A nanobody against a cytoplasmic protein from Desulfurellales

The target was a cytoplasmic protein from Desulfurellales, or possibly one domain of it: MKTLFYVLKDPSNTMDYYHLFLNVKDLRKKNYDVKIILEGYATSVVQKMSDKNHPLNAAYEDIKGSIVAVCKGCAIATKSLEAAEAQGLPVIGNLDNHVALEPFIKDGYNIIVF

The starting binder was a nanobody of 121 residues: QVQLQESGGGLEQPGGSLRLSCATSGVTSSILLIGWYRQAPGKQRELVATFAKSGATNYADFVEGRFTISRDNAKNTVYLQMNGLRPEDTAVYYCHAYSFDEEIYEIYHYWGQGTQVTVSS

The predicted pose of the binder on its target:
């Protein structure tokens, strides 16, 4: 089962992100292929939640390995590019500096917009 | 594929120094993060230091400024300079690479075979 979370929510929505991370962890435990794309304001998650004092830091670190794309254009706009690169996260800009969804649609991913 | 080969371990006295080397080969341009883990007998493998493709470095708290990670791009080699060695640093040290295949959006982990560091008490 191939699942893509296309994540757009501002990280100030901490309760929403808690539920996202909880389900990503559960689906991975149940052998789903789970991938995360961070777009828009969600790109700032990598900067804000990598802080050890952030209440979701432990949950973020636990699922960070599912992040396969941080949008380059959006990460520049949210000043999160350096944080994404320092963590070794994939920074992708293959659609006019943003992340193309077509490869995932073509490969039959179940896409959940968050 | 990425291959990793560690070297430079050995026996040292407390307060001594060692320099570990990790030679990388294969599709090394796919590596986003490379670094060192260690594992003492009966303990879990733990992160020591990382070097990102961007040049950013990170260290575990227990390093306390004693170790320095560096990269020589011409030699495709990452180093861990270990100073102020303590008996609790005794462990097998593993090189680890986090690589990304951008064609299929897949993340891969590669491990070396490890090099023993022993610090006498």
């Amino acid at each position: 089962m191939k699942t893509l979370f296309y994540v757009l929510k501002d990280p100030s929505n901490t309760m929403d992100y808690y539920h996202l991370f909880l389900n990503v962890k559960d689906l991975r435990k149940k052998n789903y292929d789970v991938k995360i794309i961070l777009e828009g304001y969600a790109t700032s998650v990598v900067q804000k939640m990598s802080d050890k004092n952030h209440p979701l830091n432990a949950a973020y670190e636990d699922i960070k390995g599912s992040i396969v794309a941080v949008c380059k254009g959006c990460a520049i706009a949210t000043k999160s590019l350096e944080a994404a690169e320092a963590q070794g996260l994939p920074v992708i800009g293959n659609l006019d500096n943003h992340v193309a969804l077509e490869p995932f649609i073509k490969d039959g991913y179940n896409i959940i917009v968050f | 594929q990425v291959q990793l080969q560690e070297s430079g371990g050995g026996l040292e006295q407390p307060g001594g120094s060692l320099r570990l080397s990790c030679a990388t080969s294969g599709v090394t341009s796919s590596i986003l993060l490379i670094g060192w883990y260690r594992q003492a007998p009966g303990k879990q493998r733990e992160l020591v230091a990382t070097f990102a493709k961007s040049g950013a470095t990170n260290y575990a708290d227990f390093v306390e400024g004693r170790f320095t990670i560096s990269r020589d791009n011409a030699k495709n080699t990452v180093y861990l300079q270990m100073n102020g060695l303590r008996p609790e640093d005794t462990a097998v040290y593993y090189c680890h690479a986090y690589s990304f295949d951008e064609e299929i959006y897949e993340i891969y982990h590669y491990w070396g075979q490890g090099t023993q560091v022993t610090v006498s008490s």

Numbering is sequential along each chain and follows no antibody scheme, and residues belong to the binder unless assigned to the target. All structures were computer models, and every effect on binding was predicted from them, not measured.

The site consisted of target loops and neighboring helices. In the first binding loop, CDR1, L32 lay against target G88 and P90, and L33 against target G88. Since glycine has no side chain, such packing is directly against backbone. In CDR2, A52 and A56 met target A86, while S54 met target E85. Framework D61 formed a salt bridge with target K52. In CDR3, F100 covered target V68 and P90, and Y105 rested on target K35, V68 and F104 while hydrogen bonding to target N94. A script chose the mutations, applying each set to the best design so far, the current lead.

The first step changed Y to R at position 98 and E to R at position 106, both in CDR3. Relative to the start, the variant was predicted to bind better. Y98 had only grazed target G65 and G88, whereas the long, flexible arginine hydrogen bonded to the backbone of target G88. E106 had formed a salt bridge with target K35 but also sat near the like charge of target D33; R106 kept no stable contact. The new bond, relief of repulsion, or both may have helped. Both mutations were carried forward.

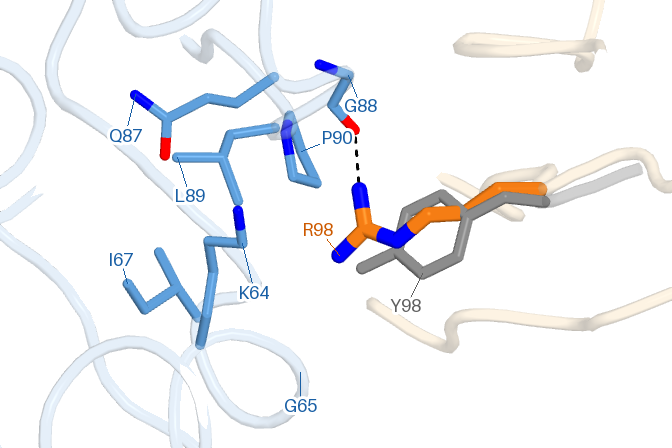
Y to R at position 98 near target Q87 and G88, with the old side chain gray, the new one orange and target residues blue. These views use one predicted model apiece and draw its polar contacts as dashes; the text counts only contacts that most of the models share.

The second step changed Y to I at position 105 and I to L at position 107. Against the current lead, it lost heavily on predicted binding. I105 still reached target V68 and F104, but gave up the tyrosine's packing against target K35 and I92 and its hydrogen bond to target N94. L107 settled onto target V68 and P90, and R98 gained a bond to the backbone of target Q87, apparently too little compensation.

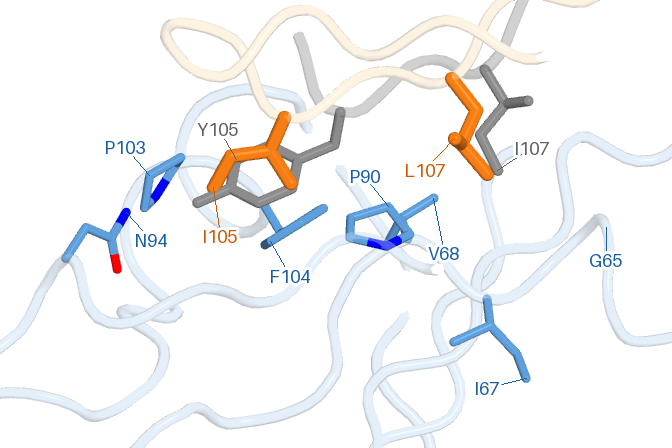
Y to I at position 105 and I to L at position 107, with target V68, P90, N94 and F104.

Next came L to Q at position 32 and I to S at position 107. The predicted binding outlook was strongly negative, and the binder could not be placed reliably. Both mutations made hydrophobic side chains polar. Because I107 had only skimmed the target, the likelier cost was losing the leucine over target G88 and P90.

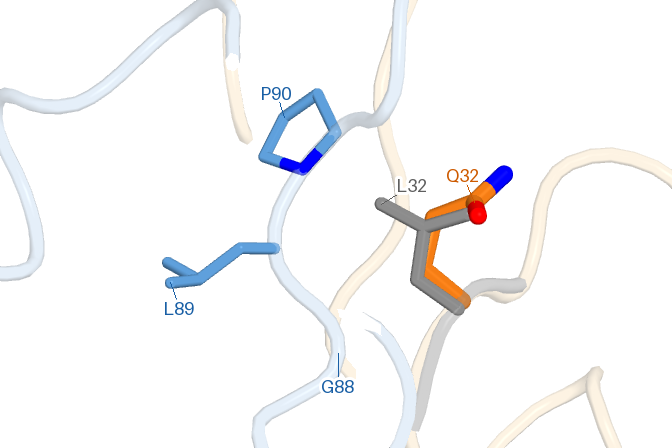
L to Q at position 32, beside target G88, L89 and P90.

The fourth step combined L to I at position 32, A to P at position 56 and Y to R at position 105. Computed binding was far weaker, with no dependable arrangement of the complex. Isoleucine branches closer to the backbone than leucine, proline constrains a loop, and arginine would bring positive charge toward target K35, so any of the three could have contributed.

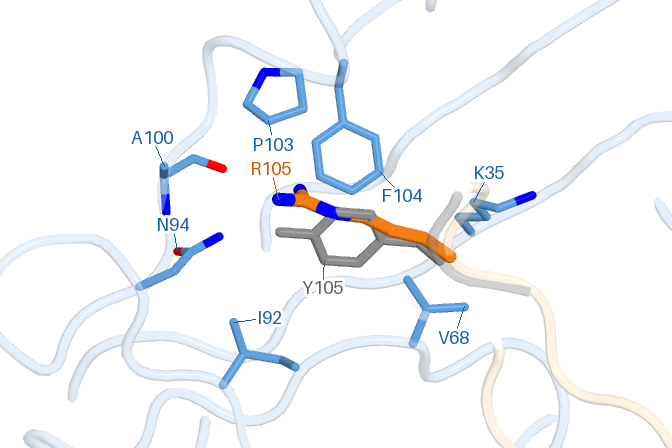
Y to R at position 105, overlaid on the lead's pose near target K35, V68 and F104.

The fifth step changed L to N at position 32, F to Y at position 100 and Y to F at position 105. In the prediction, these changes seemed to hurt greatly, and no clear binding geometry emerged. Short, polar asparagine was probably a poor partner for the ring of target P90, and F105 lacked the hydroxyl with which tyrosine could bond to target N94.

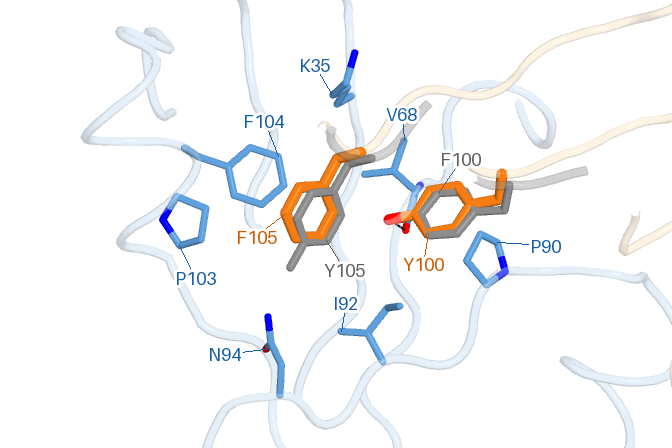
Y to F at position 105 and F to Y at position 100, with target V68, P90 and N94.

For the sixth step, L to Y at position 33 and R to Y at position 98, the model expected binding to fall sharply. It could not position the binder with confidence. Y98 had been compatible with the starting complex, which cast suspicion on the bulky ring at 33, where leucine had fitted against target Q87 and G88. Losing the arginine's hydrogen bond may have added to the cost.

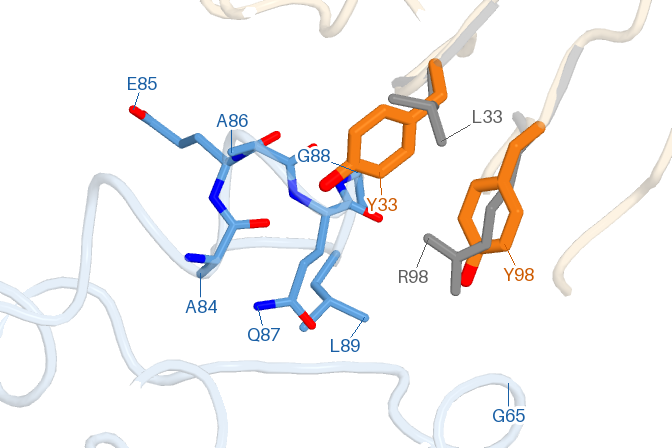
R to Y at position 98 and L to Y at position 33, overlaid on the lead's pose near target Q87 and G88.

The seventh step changed R to Q at position 98 and I to V at position 107. Relative to the current lead, the variant was predicted to bind worse. Glutamine preserved the bond to the backbone of target G88, and valine, like isoleucine, made only glancing contact. R106, however, now lay near target K35. That repulsion may explain the decline, and keeping the backbone bond was evidently not enough.

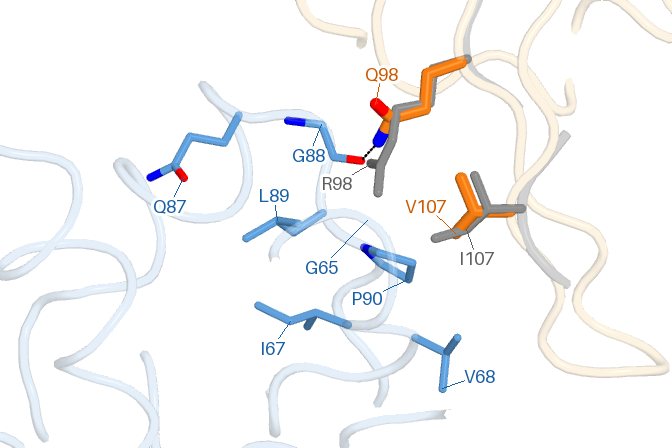
R to Q at position 98 and I to V at position 107, with target G65, V68 and G88.

The eighth step made three conservative mutations: R to K at position 98, F to Y at position 100 and Y to F at position 105. Against the current lead, it lost on predicted binding. K98 still bonded to target G88, and Y100 added a hydrogen bond to the backbone of target V68. F105 picked up target P103 but lost the bond to target N94, and neither ring reached target I92 any longer. These losses presumably outweighed the gains. Since the same aromatic swaps allowed a defined complex here, N32 became the main suspect in the fifth step.

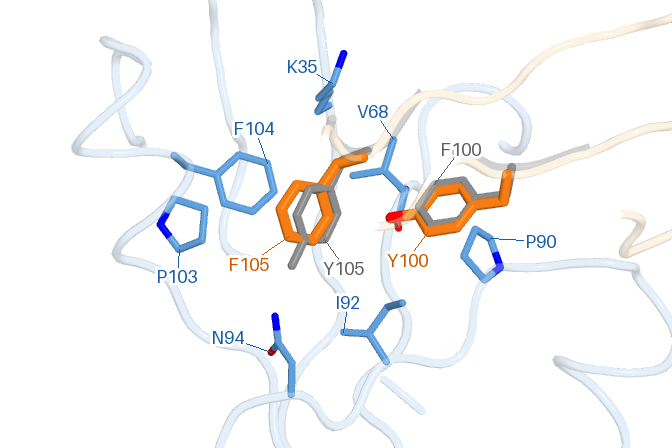
Y to F at position 105 and F to Y at position 100, with target V68, I92, N94 and P103.

The ninth step changed S to Y at position 54 and Y to G at position 105. Computed binding was much weaker, and the binder's placement was uncertain. Glycine removed the ring that had spanned target V68, I92 and F104 and probably loosened CDR3, while tyrosine may have crowded the spot beside target E85.

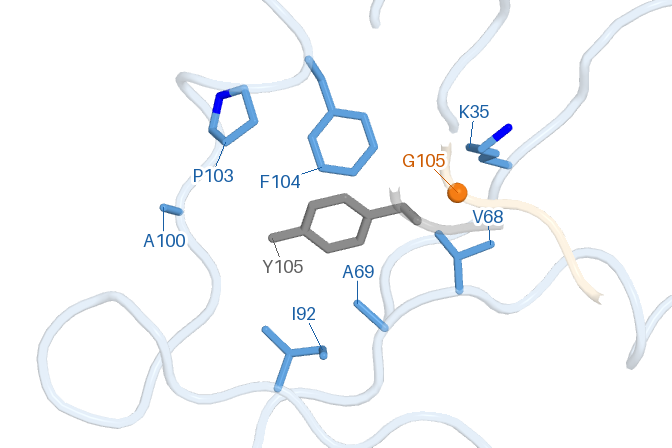
Y to G at position 105, overlaid on the lead's pose near target V68, I92 and F104.

The tenth step brought R to W at position 98, F to Y at position 100 and Y to D at position 105. Together they seemed to hurt predicted binding badly. The binder adopted a different pose, with W98 against target T14, M15, Y18 and L56, Y100 against target M15, and D105 without a lasting partner. Aspartate probably suited the original hydrophobic patch poorly, and the new contacts did not make up for those abandoned.

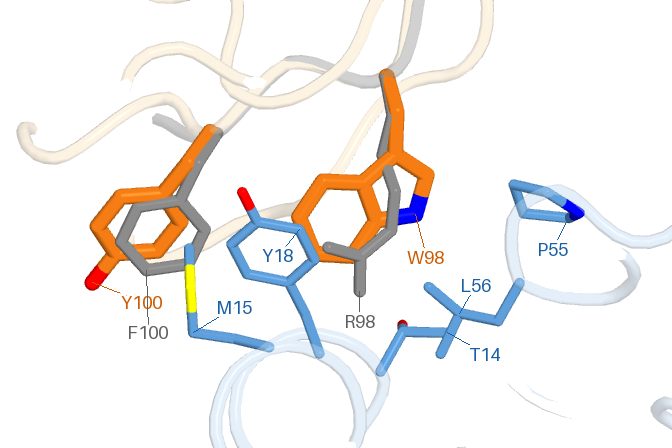
R to W at position 98 and F to Y at position 100 near target M15 and Y18, with the old binder overlaid on the new pose.

The eleventh step changed L to N at position 33, R to H at position 98 and F to V at position 100. The model expected binding to drop steeply and gave no trustworthy complex. Each replacement had a shorter reach, which may have weakened both the hold around target G88 and the cover over target V68, P90 and I92.

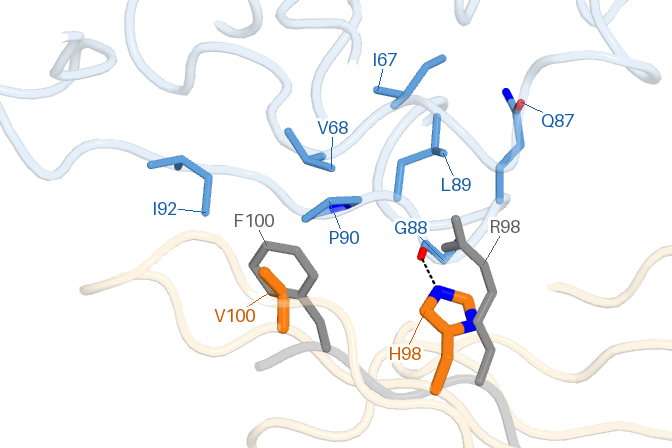
F to V at position 100 and R to H at position 98, with target V68, G88, P90 and I92.

The twelfth step combined S to G at position 54, F to Y at position 100 and Y to K at position 105. Relative to the current lead, predicted binding was far worse, with no settled pose. Y100 had been accommodated in the eighth step, so likelier causes were a lysine facing target K35 and its hydrophobic neighbors, or added flexibility in CDR2.

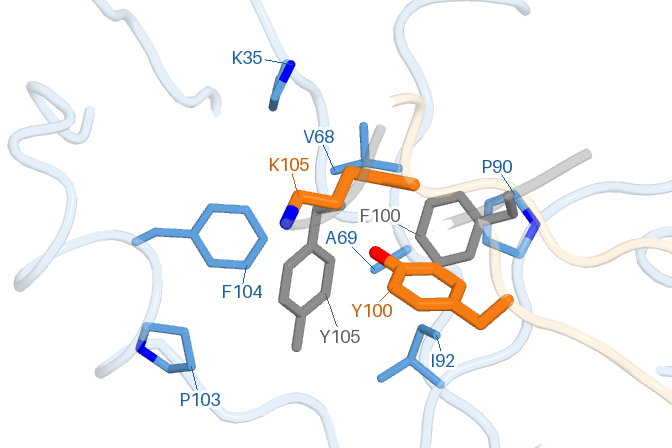
Y to K at position 105 and F to Y at position 100, with target K35, V68 and F104.

The thirteenth step changed R to A at position 98, Y to W at position 105 and I to F at position 107. Against the current lead, it lost by a wide margin on predicted binding, and its contacts could not be assigned reliably. Alanine had no side-chain donor for target G88, and two enlarged side chains may have competed for room around target V68.

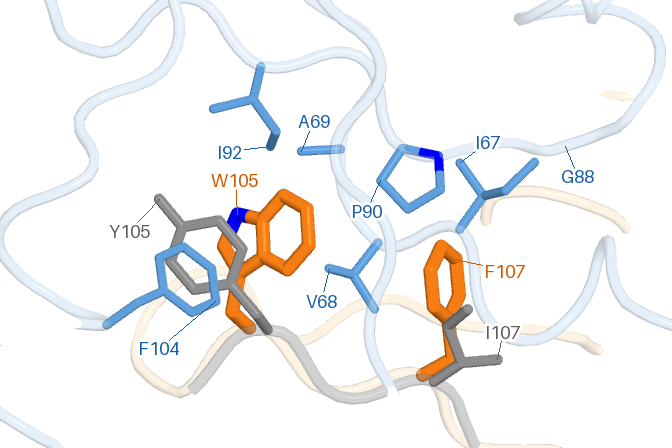
Y to W at position 105 and I to F at position 107, overlaid on the lead's pose near target V68, P90 and F104.

The fourteenth step changed N to G at position 58 in CDR2, along with E to R at position 103 and H to N at position 109 in CDR3. The predicted binding outlook was positive. None of these positions touched the target consistently before or after, so their contacts did not explain the gain; altered loop shape or overall charge were possibilities. All three mutations were carried forward. In this new lead, R98 bonded to the backbone of target Q87 instead of G88, and Y105 no longer leaned on target K35.

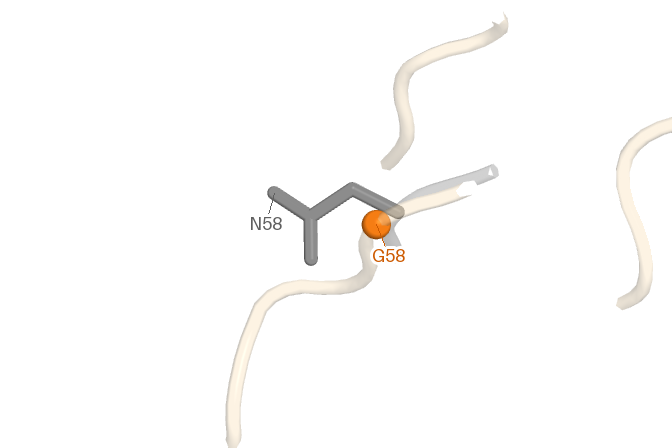
N to G at position 58, with no target residue close enough to be drawn.

The fifteenth step changed L to F at position 32 and A to V at position 56. Computed binding was far weaker than for the new lead, and no convincing pose was found. Both mutations added bulk where the binder already met the target, at its G88, P90 and A86, which suggested little spare room.

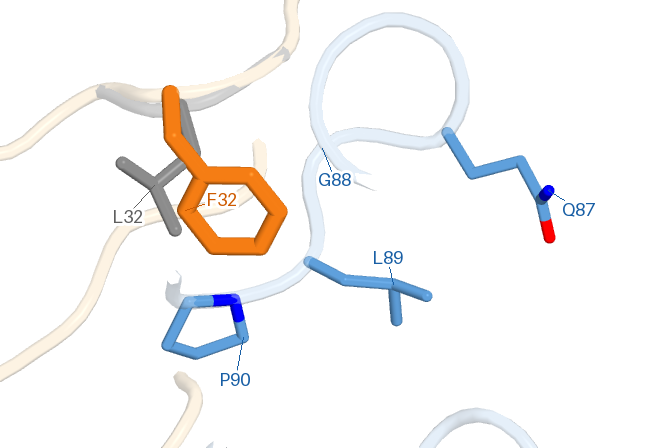
L to F at position 32, overlaid on the lead's pose near target G88 and P90.

The sixteenth step, R to T at position 98 and Y to A at position 105, seemed to do great harm to predicted binding. The complex was left poorly defined. Threonine was probably too short to reach the backbone of target Q87, and alanine could replace neither the tyrosine's broad ring nor its hydroxyl.

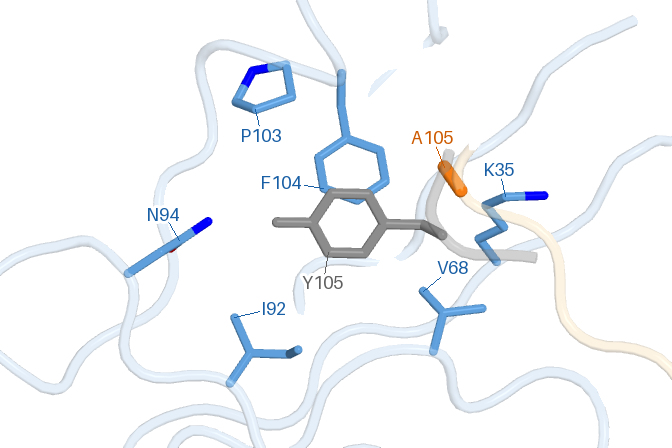
Y to A at position 105, overlaid on the lead's pose near target V68, I92, N94 and F104.

The seventeenth step changed R to L at position 98, I to V at position 104 and Y to R at position 105. For this set, the model expected a large fall in binding and offered no reliable placement. I104 had merely brushed target K35, so the damage more plausibly came from removing the hydrogen bond donor at 98 and putting a charge over hydrophobic surface at 105.

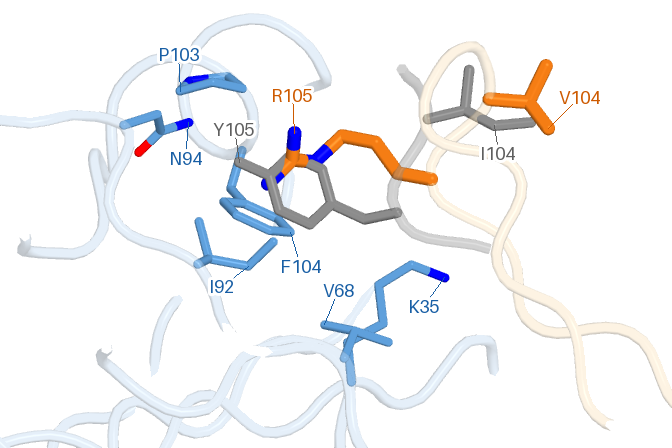
Y to R at position 105 and I to V at position 104, overlaid on the lead's pose near target K35 and F104.

The eighteenth step combined L to F at position 32, A to F at position 52 and F to L at position 100. Relative to the current lead, it was predicted to bind far worse, and its orientation remained unresolved. The new rings may have been too large against target G88 and A86, while leucine offered less surface to target V68, P90 and I92.

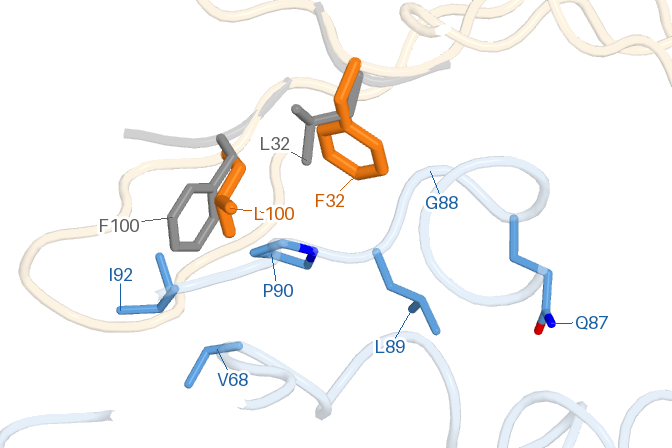
F to L at position 100 and L to F at position 32, overlaid on the lead's pose near target V68, G88 and P90.

The nineteenth step changed L to I at position 32 and L to Q at position 33. Against the current lead, it lost heavily on predicted binding. I32 kept target P90 but lost target G88, while Q33 traded packing on target Q87 for a hydrogen bond to the backbone of target A86. Elsewhere, A52 slid from target A86 to E85, S54 bonded to target E85, I107 met target P90, and Y105 lost target I92. The added hydrogen bonds apparently could not replace the fit of the two leucines.

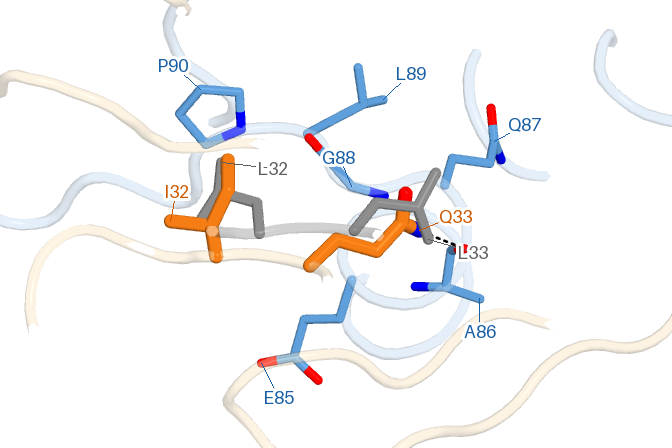
L to Q at position 33 and L to I at position 32, with target A86, Q87, G88 and P90.

The best design was therefore the lead from the fourteenth step. It carried G58, R98, R103, R106 and N109, had a confidently modelled interface, and was predicted to bind far better than the start.

Its sequence was: QVQLQESGGGLEQPGGSLRLSCATSGVTSSILLIGWYRQAPGKQRELVATFAKSGATGYADFVEGRFTISRDNAKNTVYLQMNGLRPEDTAVYYCHARSFDERIYRIYNYWGQGTQVTVSS

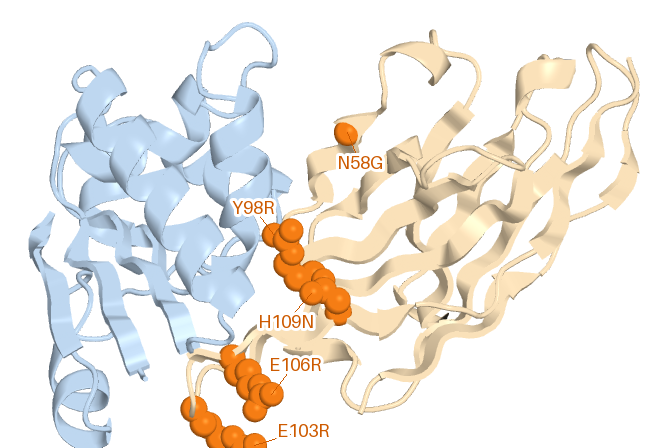
The whole final complex, with the target pale blue, the binder pale orange and side chains that differ from the start as orange spheres.

The predictions favored a binder that fitted closely around the target's stretch from E85 to P90 and covered the adjoining hydrophobic patch. That meant leucines at 32 and 33 against target G88 and its neighbors, small residues at 52, 54 and 56 beside target E85 and A86, and arginine at 98 to reach the target backbone. The patch was best served by phenylalanine at 100, over target V68, P90 and I92, and tyrosine at 105, which combined packing on target V68, I92 and F104 with a hydrogen bond to target N94. The salt bridge from D61 to target K52 persisted but was never tested.

The predictions disfavored variants with polar or bulkier replacements for the leucines, larger side chains at the CDR2 contacts, or any of the substitutes tried for R98, F100 or Y105, even when new hydrogen bonds formed. Because mutations always came in groups, these preferences remained inferences. Both predicted gains left the hydrophobic contact residues in place and changed positions at the edge of the interface or beyond it.